Substitutions in a minibinder against mannose-6-phosphate isomerase

The target was mannose-6-phosphate isomerase from Sphingobacteriaceae.

Target sequence: MRISYKRDLFEEVKAKLALQGFRIASLDQSQPWGGFLLIDEAQSMQFAKMYFKNWKMNQYVSPHLPMKPKILVVEPKRAIAWQYHLRRAEWWQVLVGEVGVITSDNDEEGTLSIKQSNELMELSPGKRHRLVGLKDWAVIAQIWHHVDAQNPSDDHDVVRLNDNFLDKQAI

Starting binder sequence: MKFSELSPAQKRQVENGLRAYPGWKYALKRLPDGSVVVTLSKSPDEKIRVRKYDNPGAWKFETPDDAPDDQ

Structure prediction before any mutation:
């Protein structure tokens, strides 16, 4: 049963994080596209060093601001809202599987690109983006990067745009 | 395989898992690629399998069809 499999998958992800020494601050399995596990903010630098150390960590300018470290679990054939953030970048690494990503410098959705396991990417402030589940479940590590430490982002820093793309690609 | 055969880093990870799952039991199995599967169990019907890699980016879901037997 699909709901039972999703629950079992989240339990496996929780156990993997626990073995890595991480504490889960909150968990949301209720999203129609999947869900996420938020890591204890006190371990945010530990999380970043595990998943982003060999990429661009020497360019990380806001280590004392909330990084909101998350593991995203992405359900097949689902998508997150078309959106952007004004005061932060987001750094993503695909840990398991592959995902579709649509990006644009304006409000019009561009073409889908595919990101494979181990790929890293940055979504700059203002970059419109949509995460798209493909044929299999995927897992993504995410952190925030406040690109101006004097103008930090927060959970309200989101502009959600028209979701007509989701309606046209209805599962 | 036995706990004493794990590296110090692997021992720490198993200890982290047991701390997060108090009262659960564990079993260890080394795979041909050198990775270790940790099986955490509360009862015969309540088990979680976690494959540990040296590289944290090398996650893999344990599916029934693709996973080796528990032993």
């Amino acid at each position: 049963m699909r709901i039972s499999y999703k629950r079992d998958l989240f339990e496996e992800v929780k156990a993997k994080l626990a073995l890595q020494g991480f504490r889960i601050a909150s968990l949301d399995q209720s999203q129609p596209w999947g869900g996420f596990l938020l890591i204890d903010e006190a371990q945010s630098m530990q999380f970043a060093k595990m998943y982003f150390k060999n990429w661009k960590m020497n360019q990380y300018v806001s280590p004392h601001l909330p990084m909101k470290p998350k593991i995203l679990v992405v359900e097949p054939k689902r998508a997150i809202a078309w959106q952007y953030h004004l005061r932060r970048a987001e750094w993503w690494q695909v840990l398991v599987g592959e995902v579709g990503v649509i990006t644009s410098d304006n409000d019009e959705e561009g073409t889908l690109s595919i990101k494979q396991s181990n790929e890293l990417m940055e979504l700059s402030p203002g970059k419109r983006h949509r995460l798209v589940g493909l044929k299999d479940w995927a897992v993504i590590a995410q952190i925030w990067h406040h690109v101006d430490a004097q103008n930090p982002s927060d959970d309200h820093d989101v502009v959600r745009l028209n979701d007509n793309f989701l309606d046209k690609q209805a599962i | 395989m036995k706990f004493s055969e794990l590296s110090p880093a692997q021992k720490r990870q198993v200890e982290n898992g047991l701390r997060a799952y108090p009262g659960w039991k564990y079993a260890l199995k080394r795979l041909p690629d050198g990775s270790v599967v940790v099986t955490l169990s509360k009862s015969p019907d309540e088990k979680i399998r976690v494959r540990k890699y040296d590289n944290p980016g090398a996650w893999k879901f344990e599916t029934p069809d693709d996973a080796p037997d528990d032993q």

Each variant's structure and change in binding were predicted by a model, not measured.

The first mutant carried Pro56→Met, which was predicted to be detrimental to binding. In the starting design this loop proline lay against the target's Met50, whereas the mutant could not be placed reliably on the target. The starting design remained the template, the best sequence so far and the basis for further substitution.

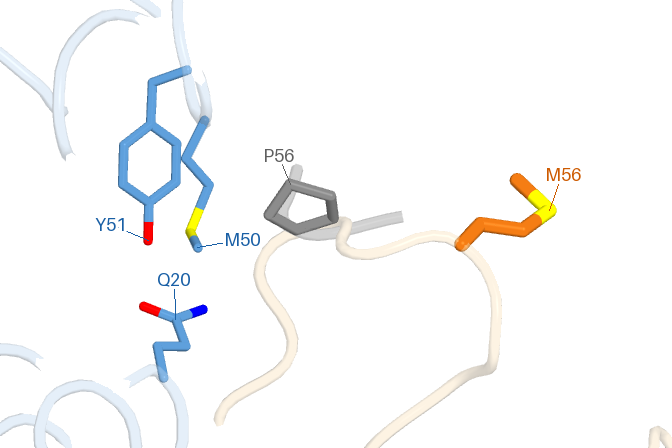
Pro56→Met near the target's Gln20, Met50 and Tyr51, with the old side chain in gray, the new one in orange and target residues in blue. Dashes in these pictures mark polar contacts in a single prediction; a bond that most other predictions lack is treated as absent in the text.

Our calculations indicated that Pro56→Ser favored complex formation. Serine made no lasting contact, and the binder's Lys52 left the target's Leu19. However, the target's Tyr5 gained a backbone hydrogen bond from binder Glu62 and packing from binder Pro64. A small polar residue may have let the loop settle in a way that proline and methionine did not. This mutant became the template.

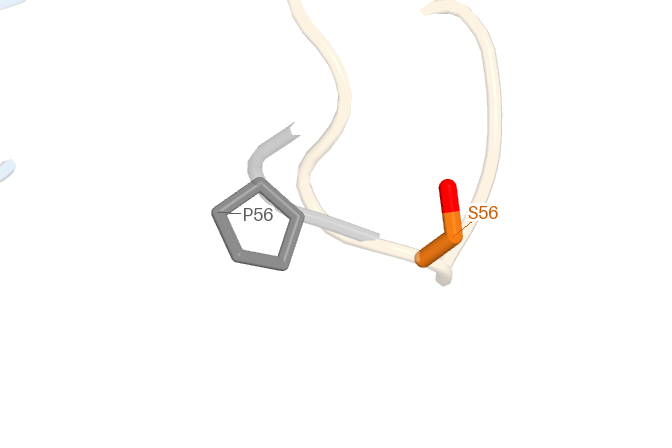
Pro56→Ser, with no target residue near enough to be drawn.

Given Ala20→Ile and Phe61→Trp, the binder was expected to bind far worse. Ala20, in its first helix, had grazed the target's Ala18, while Phe61 had rested on a hydrophobic patch of target Leu9, Val96 and Val139. No convincing complex emerged, and either larger side chain could have caused crowding.

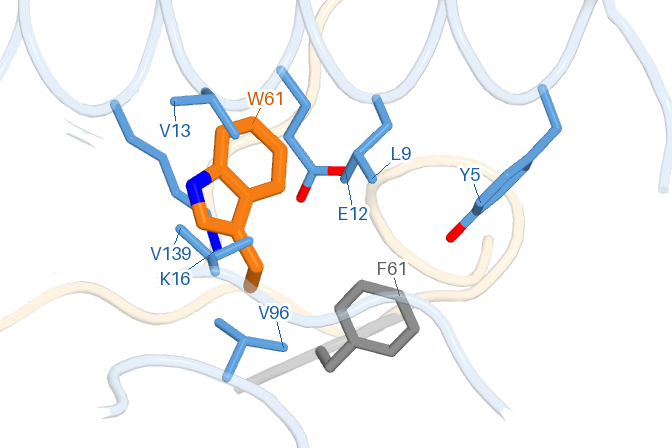
Phe61→Trp among target residues including Leu9, Val96 and Val139.

With Ala20→Gly, predicted affinity fell sharply, and the binder's position became uncertain. The light touch on the target's Ala18 seemed too little to explain this. Alanine may have mattered as a compact residue that supports a helix, which glycine does poorly.

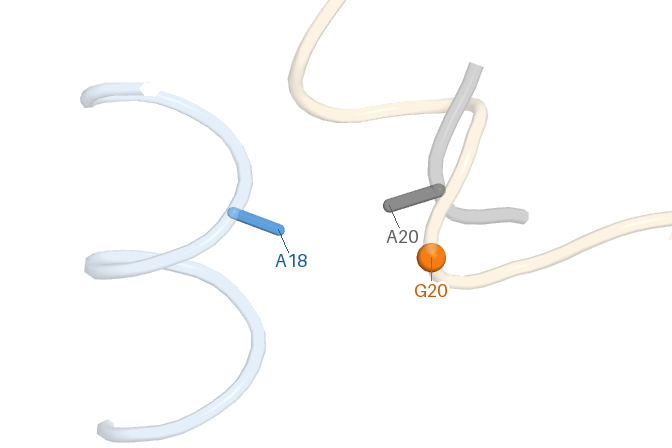
Ala20→Gly beside the target's Ala18.

What Ile48→Glu and Ala67→Ile did to modelled binding was weaken it greatly, leaving no dependable complex. Ile48, in the binder's third strand, had brushed the target's Glu11, Glu12 and Ala15, while Ala67 had no persistent partner. A carboxylate beside two glutamates could have been repelled, although neither substitution was tested alone.

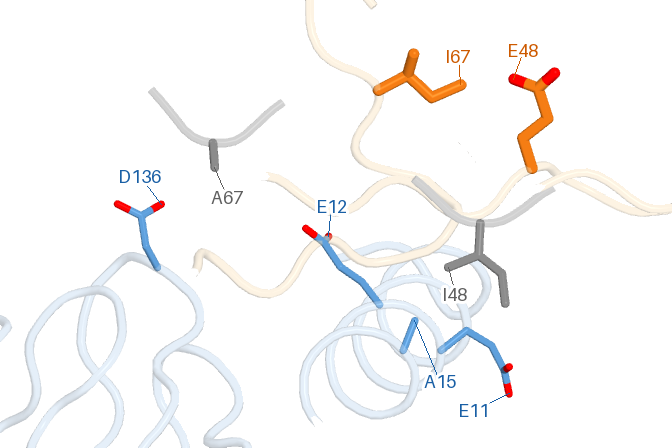
Ile48→Glu and Ala67→Ile with the target's Glu11, Glu12, Ala15 and Asp136.

As far as predicted binding went, Arg49→Val with Glu62→Lys was highly detrimental. Arg49 had lain just within reach of the target's Glu12, and the Glu62 backbone had bonded to the target's Tyr5. The mutant had no well-defined placement. Losing a positive charge near that acidic helix or reversing a charge in the binder's loop might have been responsible.

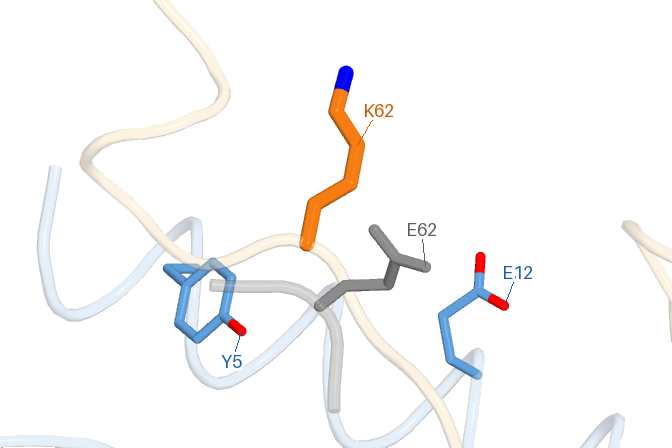
Glu62→Lys near the target's Tyr5 and Glu12.

Our calculations indicated that Tyr21→Glu with Leu40→Phe strongly disfavored complex formation. Tyr21 had leaned on the target's Ala15, and Leu40 had skimmed that residue and the target's Leu19. No reliable arrangement replaced these contacts, perhaps because this nonpolar surface tolerated either the charge or the extra bulk poorly.

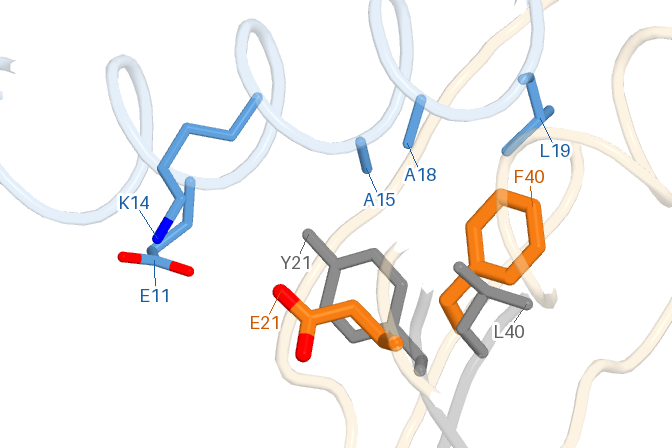
Tyr21→Glu and Leu40→Phe with target residues including Ala15, Ala18 and Leu19.

Given Glu62→Ala alone, the binder was predicted to bind much worse and could not be positioned with confidence. The old hydrogen bond to the target's Tyr5 used the backbone, which alanine retains, so the contacts did not explain the loss.

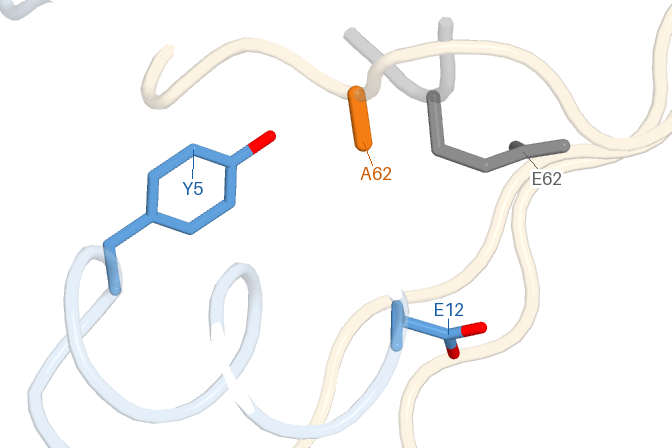
Glu62→Ala near the target's Tyr5 and Glu12.

With Ala20→Leu, computed affinity dropped steeply. The marginal contact with the target's Ala18 gave way to an ill-defined complex. Leucine suits helices well, so its size was the more plausible difficulty.

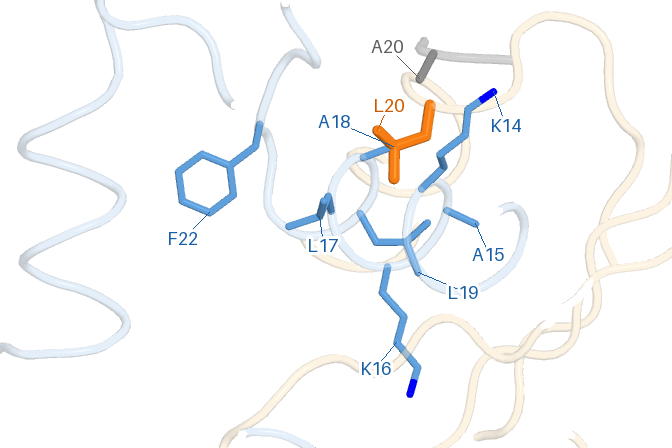
Ala20→Leu with target residues including Ala15, Ala18 and Leu19.

The predicted effect of Phe61→Ile was to weaken binding greatly, and no clear binding mode remained. Isoleucine is also hydrophobic, but its shorter, branched side chain probably could not cover the target's Leu9, Val96 and Val139 as the flat ring had. The earlier tryptophan mutant was consistent with a need for this particular shape, though it carried a second substitution.

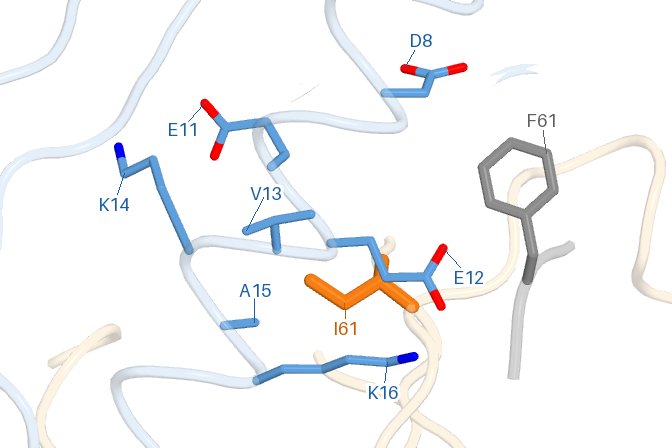
Phe61→Ile with target residues including Glu12, Val13 and Lys16.

For modelled binding, Ala20→Tyr was severely detrimental. A large ring replaced the methyl group near the target's Ala18, and the binder again lacked a trustworthy position. Together with glycine and leucine, this suggested a site needing both small size and helix stability.

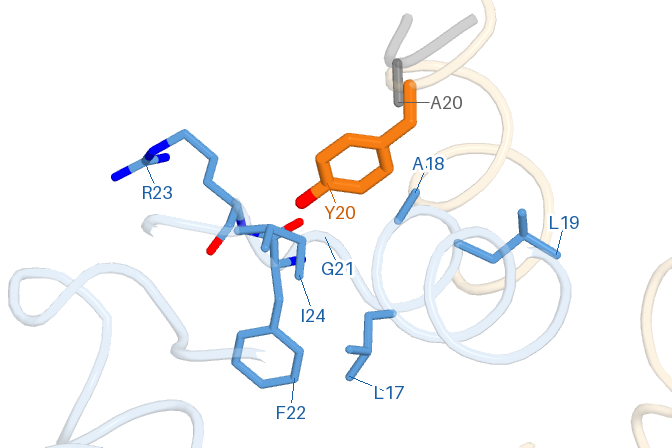
Ala20→Tyr with target residues including Ala18, Leu19 and Gly21.

The calculations indicated that Pro64→Val with Asp69→Trp strongly disfavored association. Pro64 had sat against the target's Tyr5, whereas Asp69 had made no consistent contact. Losing proline's packing and rigidity was one possible cause, but the mutant complex was too uncertain to interpret, and the tryptophan could also have contributed.

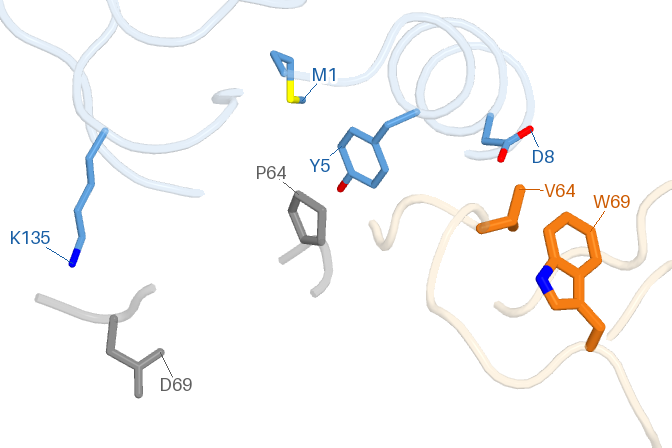
Pro64→Val and Asp69→Trp with the target's Met1, Tyr5, Asp8 and Lys135.

A binder given Val38→Ala was expected to bind far less well. Val38, in the second strand, had pressed against the target's Leu19, and the mutant found no secure placement. Removing two methyl groups probably loosened the packing around that leucine. The Pro56→Ser mutant was still the template.

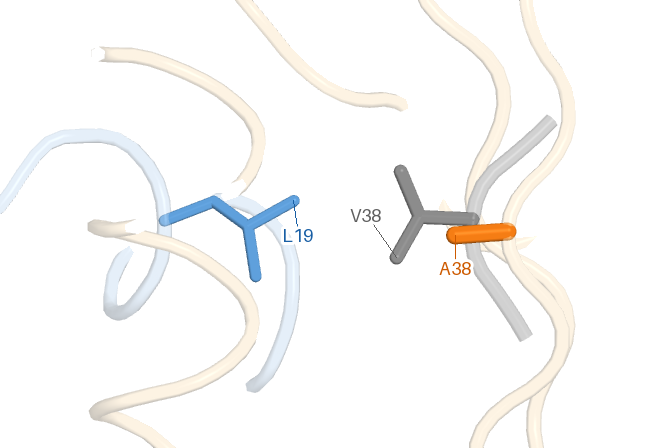
Val38→Ala beside the target's Leu19.

With Tyr53→Phe and Ser56→Pro, predicted affinity rose sharply. Tyr53 had made no stable contact, but phenylalanine, lacking the polar hydroxyl, settled against the target's Leu19, while binder Val38 drew away from it. The restored Pro56 met the target's Met50 again, and binder Lys52 gained a backbone hydrogen bond to the target's Lys16. This mutant became the template. It differed from the starting design only by Tyr53→Phe, so that substitution was favorable alongside Pro56, perhaps because a less polar ring better suited the leucine.

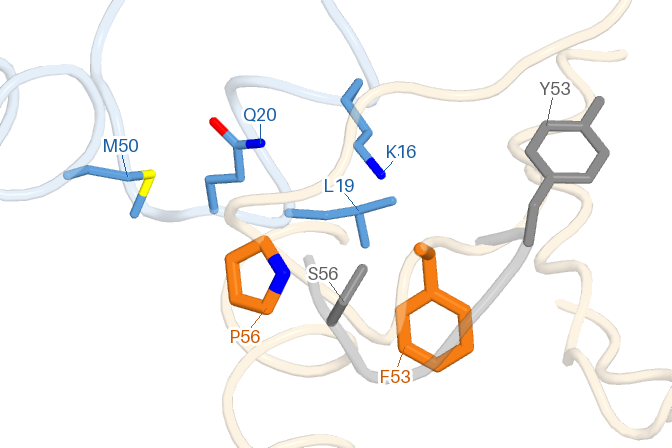
Tyr53→Phe and Ser56→Pro with the target's Lys16, Leu19, Gln20 and Met50.

What Lys52→Met did to computed binding was strengthen it greatly. Position 52 exchanged its backbone hydrogen bond to the target's Lys16 for packing against the target's Leu19, taking over from binder Phe53. Methionine is long and flexible like lysine but uncharged, which probably suited this nonpolar neighbor. Farther along the binder, Phe61 traded the target's Glu12 for Trp137, and Thr63 gained packing with the target's Asp8 and a backbone hydrogen bond to its Glu12. Binder Trp59 lost its packing against the target's Tyr51. This mutant became the template.

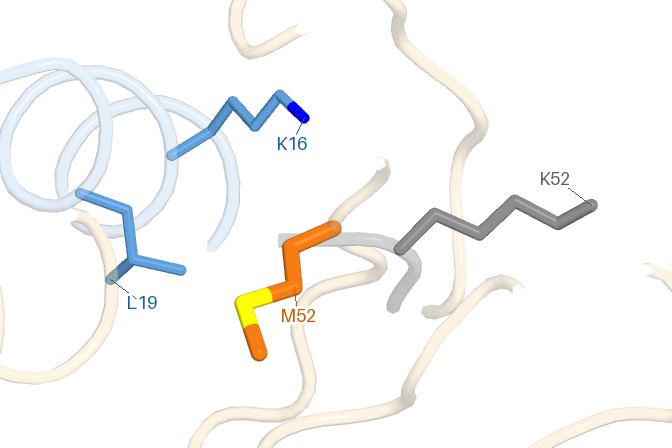
Lys52→Met beside the target's Lys16 and Leu19.

As far as predicted binding went, Gln13→Pro with Pro56→Tyr was very detrimental. Pro13 still touched the target's Leu19, and Tyr56 kept the backbone hydrogen bond to the target's Gln20 while packing against both Gln20 and Met50. Elsewhere, binder Met52, Trp59 and Phe61 lost contact with target Leu19, Ile71 and Trp137, respectively, while binder Val38, Trp59 and Phe61 regained packing with target Leu19, Tyr51 and Glu12. Proline may have strained the helix, or tyrosine may have shifted the loop. The template was kept.

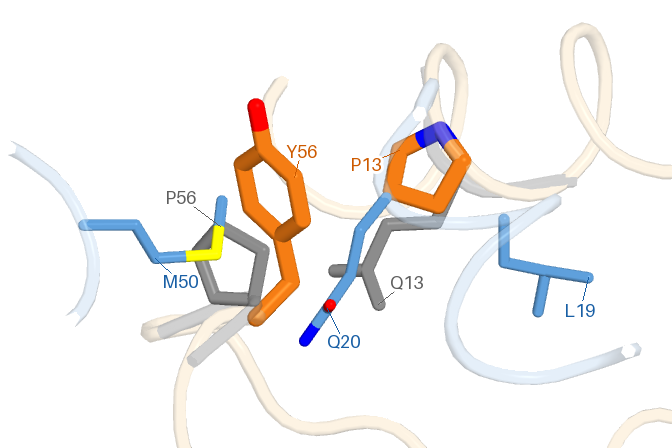
Gln13→Pro and Pro56→Tyr with the target's Leu19, Gln20 and Met50.

Our calculations indicated that Val50→Trp with Phe53→Tyr strongly disfavored complex formation. Val50 had fitted against the target's Ala15, Lys16 and Leu19, but tryptophan missed Lys16, and position 53 lost its faint contact with the same lysine. Binder Tyr21, Phe61 and Thr63 also lost packing with target Ala15, Trp137 and Tyr5, respectively. The bulky indole may have wedged the surfaces apart, although the returning hydroxyl could have shared the blame.

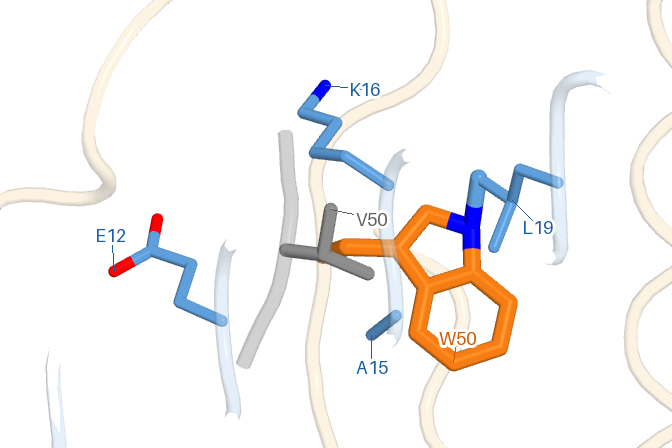
Val50→Trp near the target's Glu12, Ala15, Lys16 and Leu19.

The best design overall carried Lys52→Met and Tyr53→Phe, with the original proline at position 56. Its interface was modelled with confidence, and it was predicted to bind far better than the starting design.

Final binder sequence: MKFSELSPAQKRQVENGLRAYPGWKYALKRLPDGSVVVTLSKSPDEKIRVRMFDNPGAWKFETPDDAPDDQ

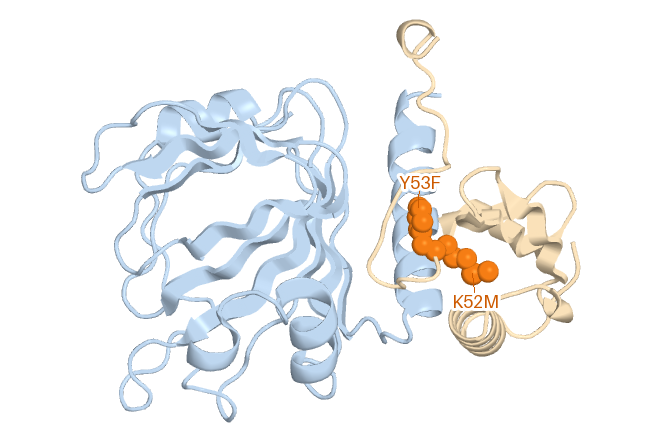
The final complex, with the target in pale blue, the binder in pale orange and the side chains of binder Met52 and Phe53 as orange spheres.

The predictions favored a binder that covered two nonpolar areas. Around the target's Ala15 and Leu19, the binder supplied Gln13, Asn16, Tyr21, a compact Val50 and an uncharged Met52, with phenylalanine preferred to tyrosine at nearby position 53. Around the target's Val96 and Val139, it supplied two aromatic loop residues. Trp59, which was never varied, also reached the target's Val13, Leu17, Ile71 and Leu95 and hydrogen-bonded to its Tyr51, while Phe61 reached its Leu9 and Trp137. Polar contacts completed the interface: backbone hydrogen bonds to the target's Tyr5, Glu12, Lys16 and Gln20, and salt bridges from the binder's acidic Asp65 and Asp66 to the target's Arg2.

Within the binder, the predictions favored keeping alanine at 20, valine at 38, phenylalanine at 61 and glutamate at 62, and avoiding methionine at 56. On the weaker evidence of paired substitutions, they also argued against negative charge at 21 or 48, larger side chains at 40 or 50, and proline at 13 in the first helix.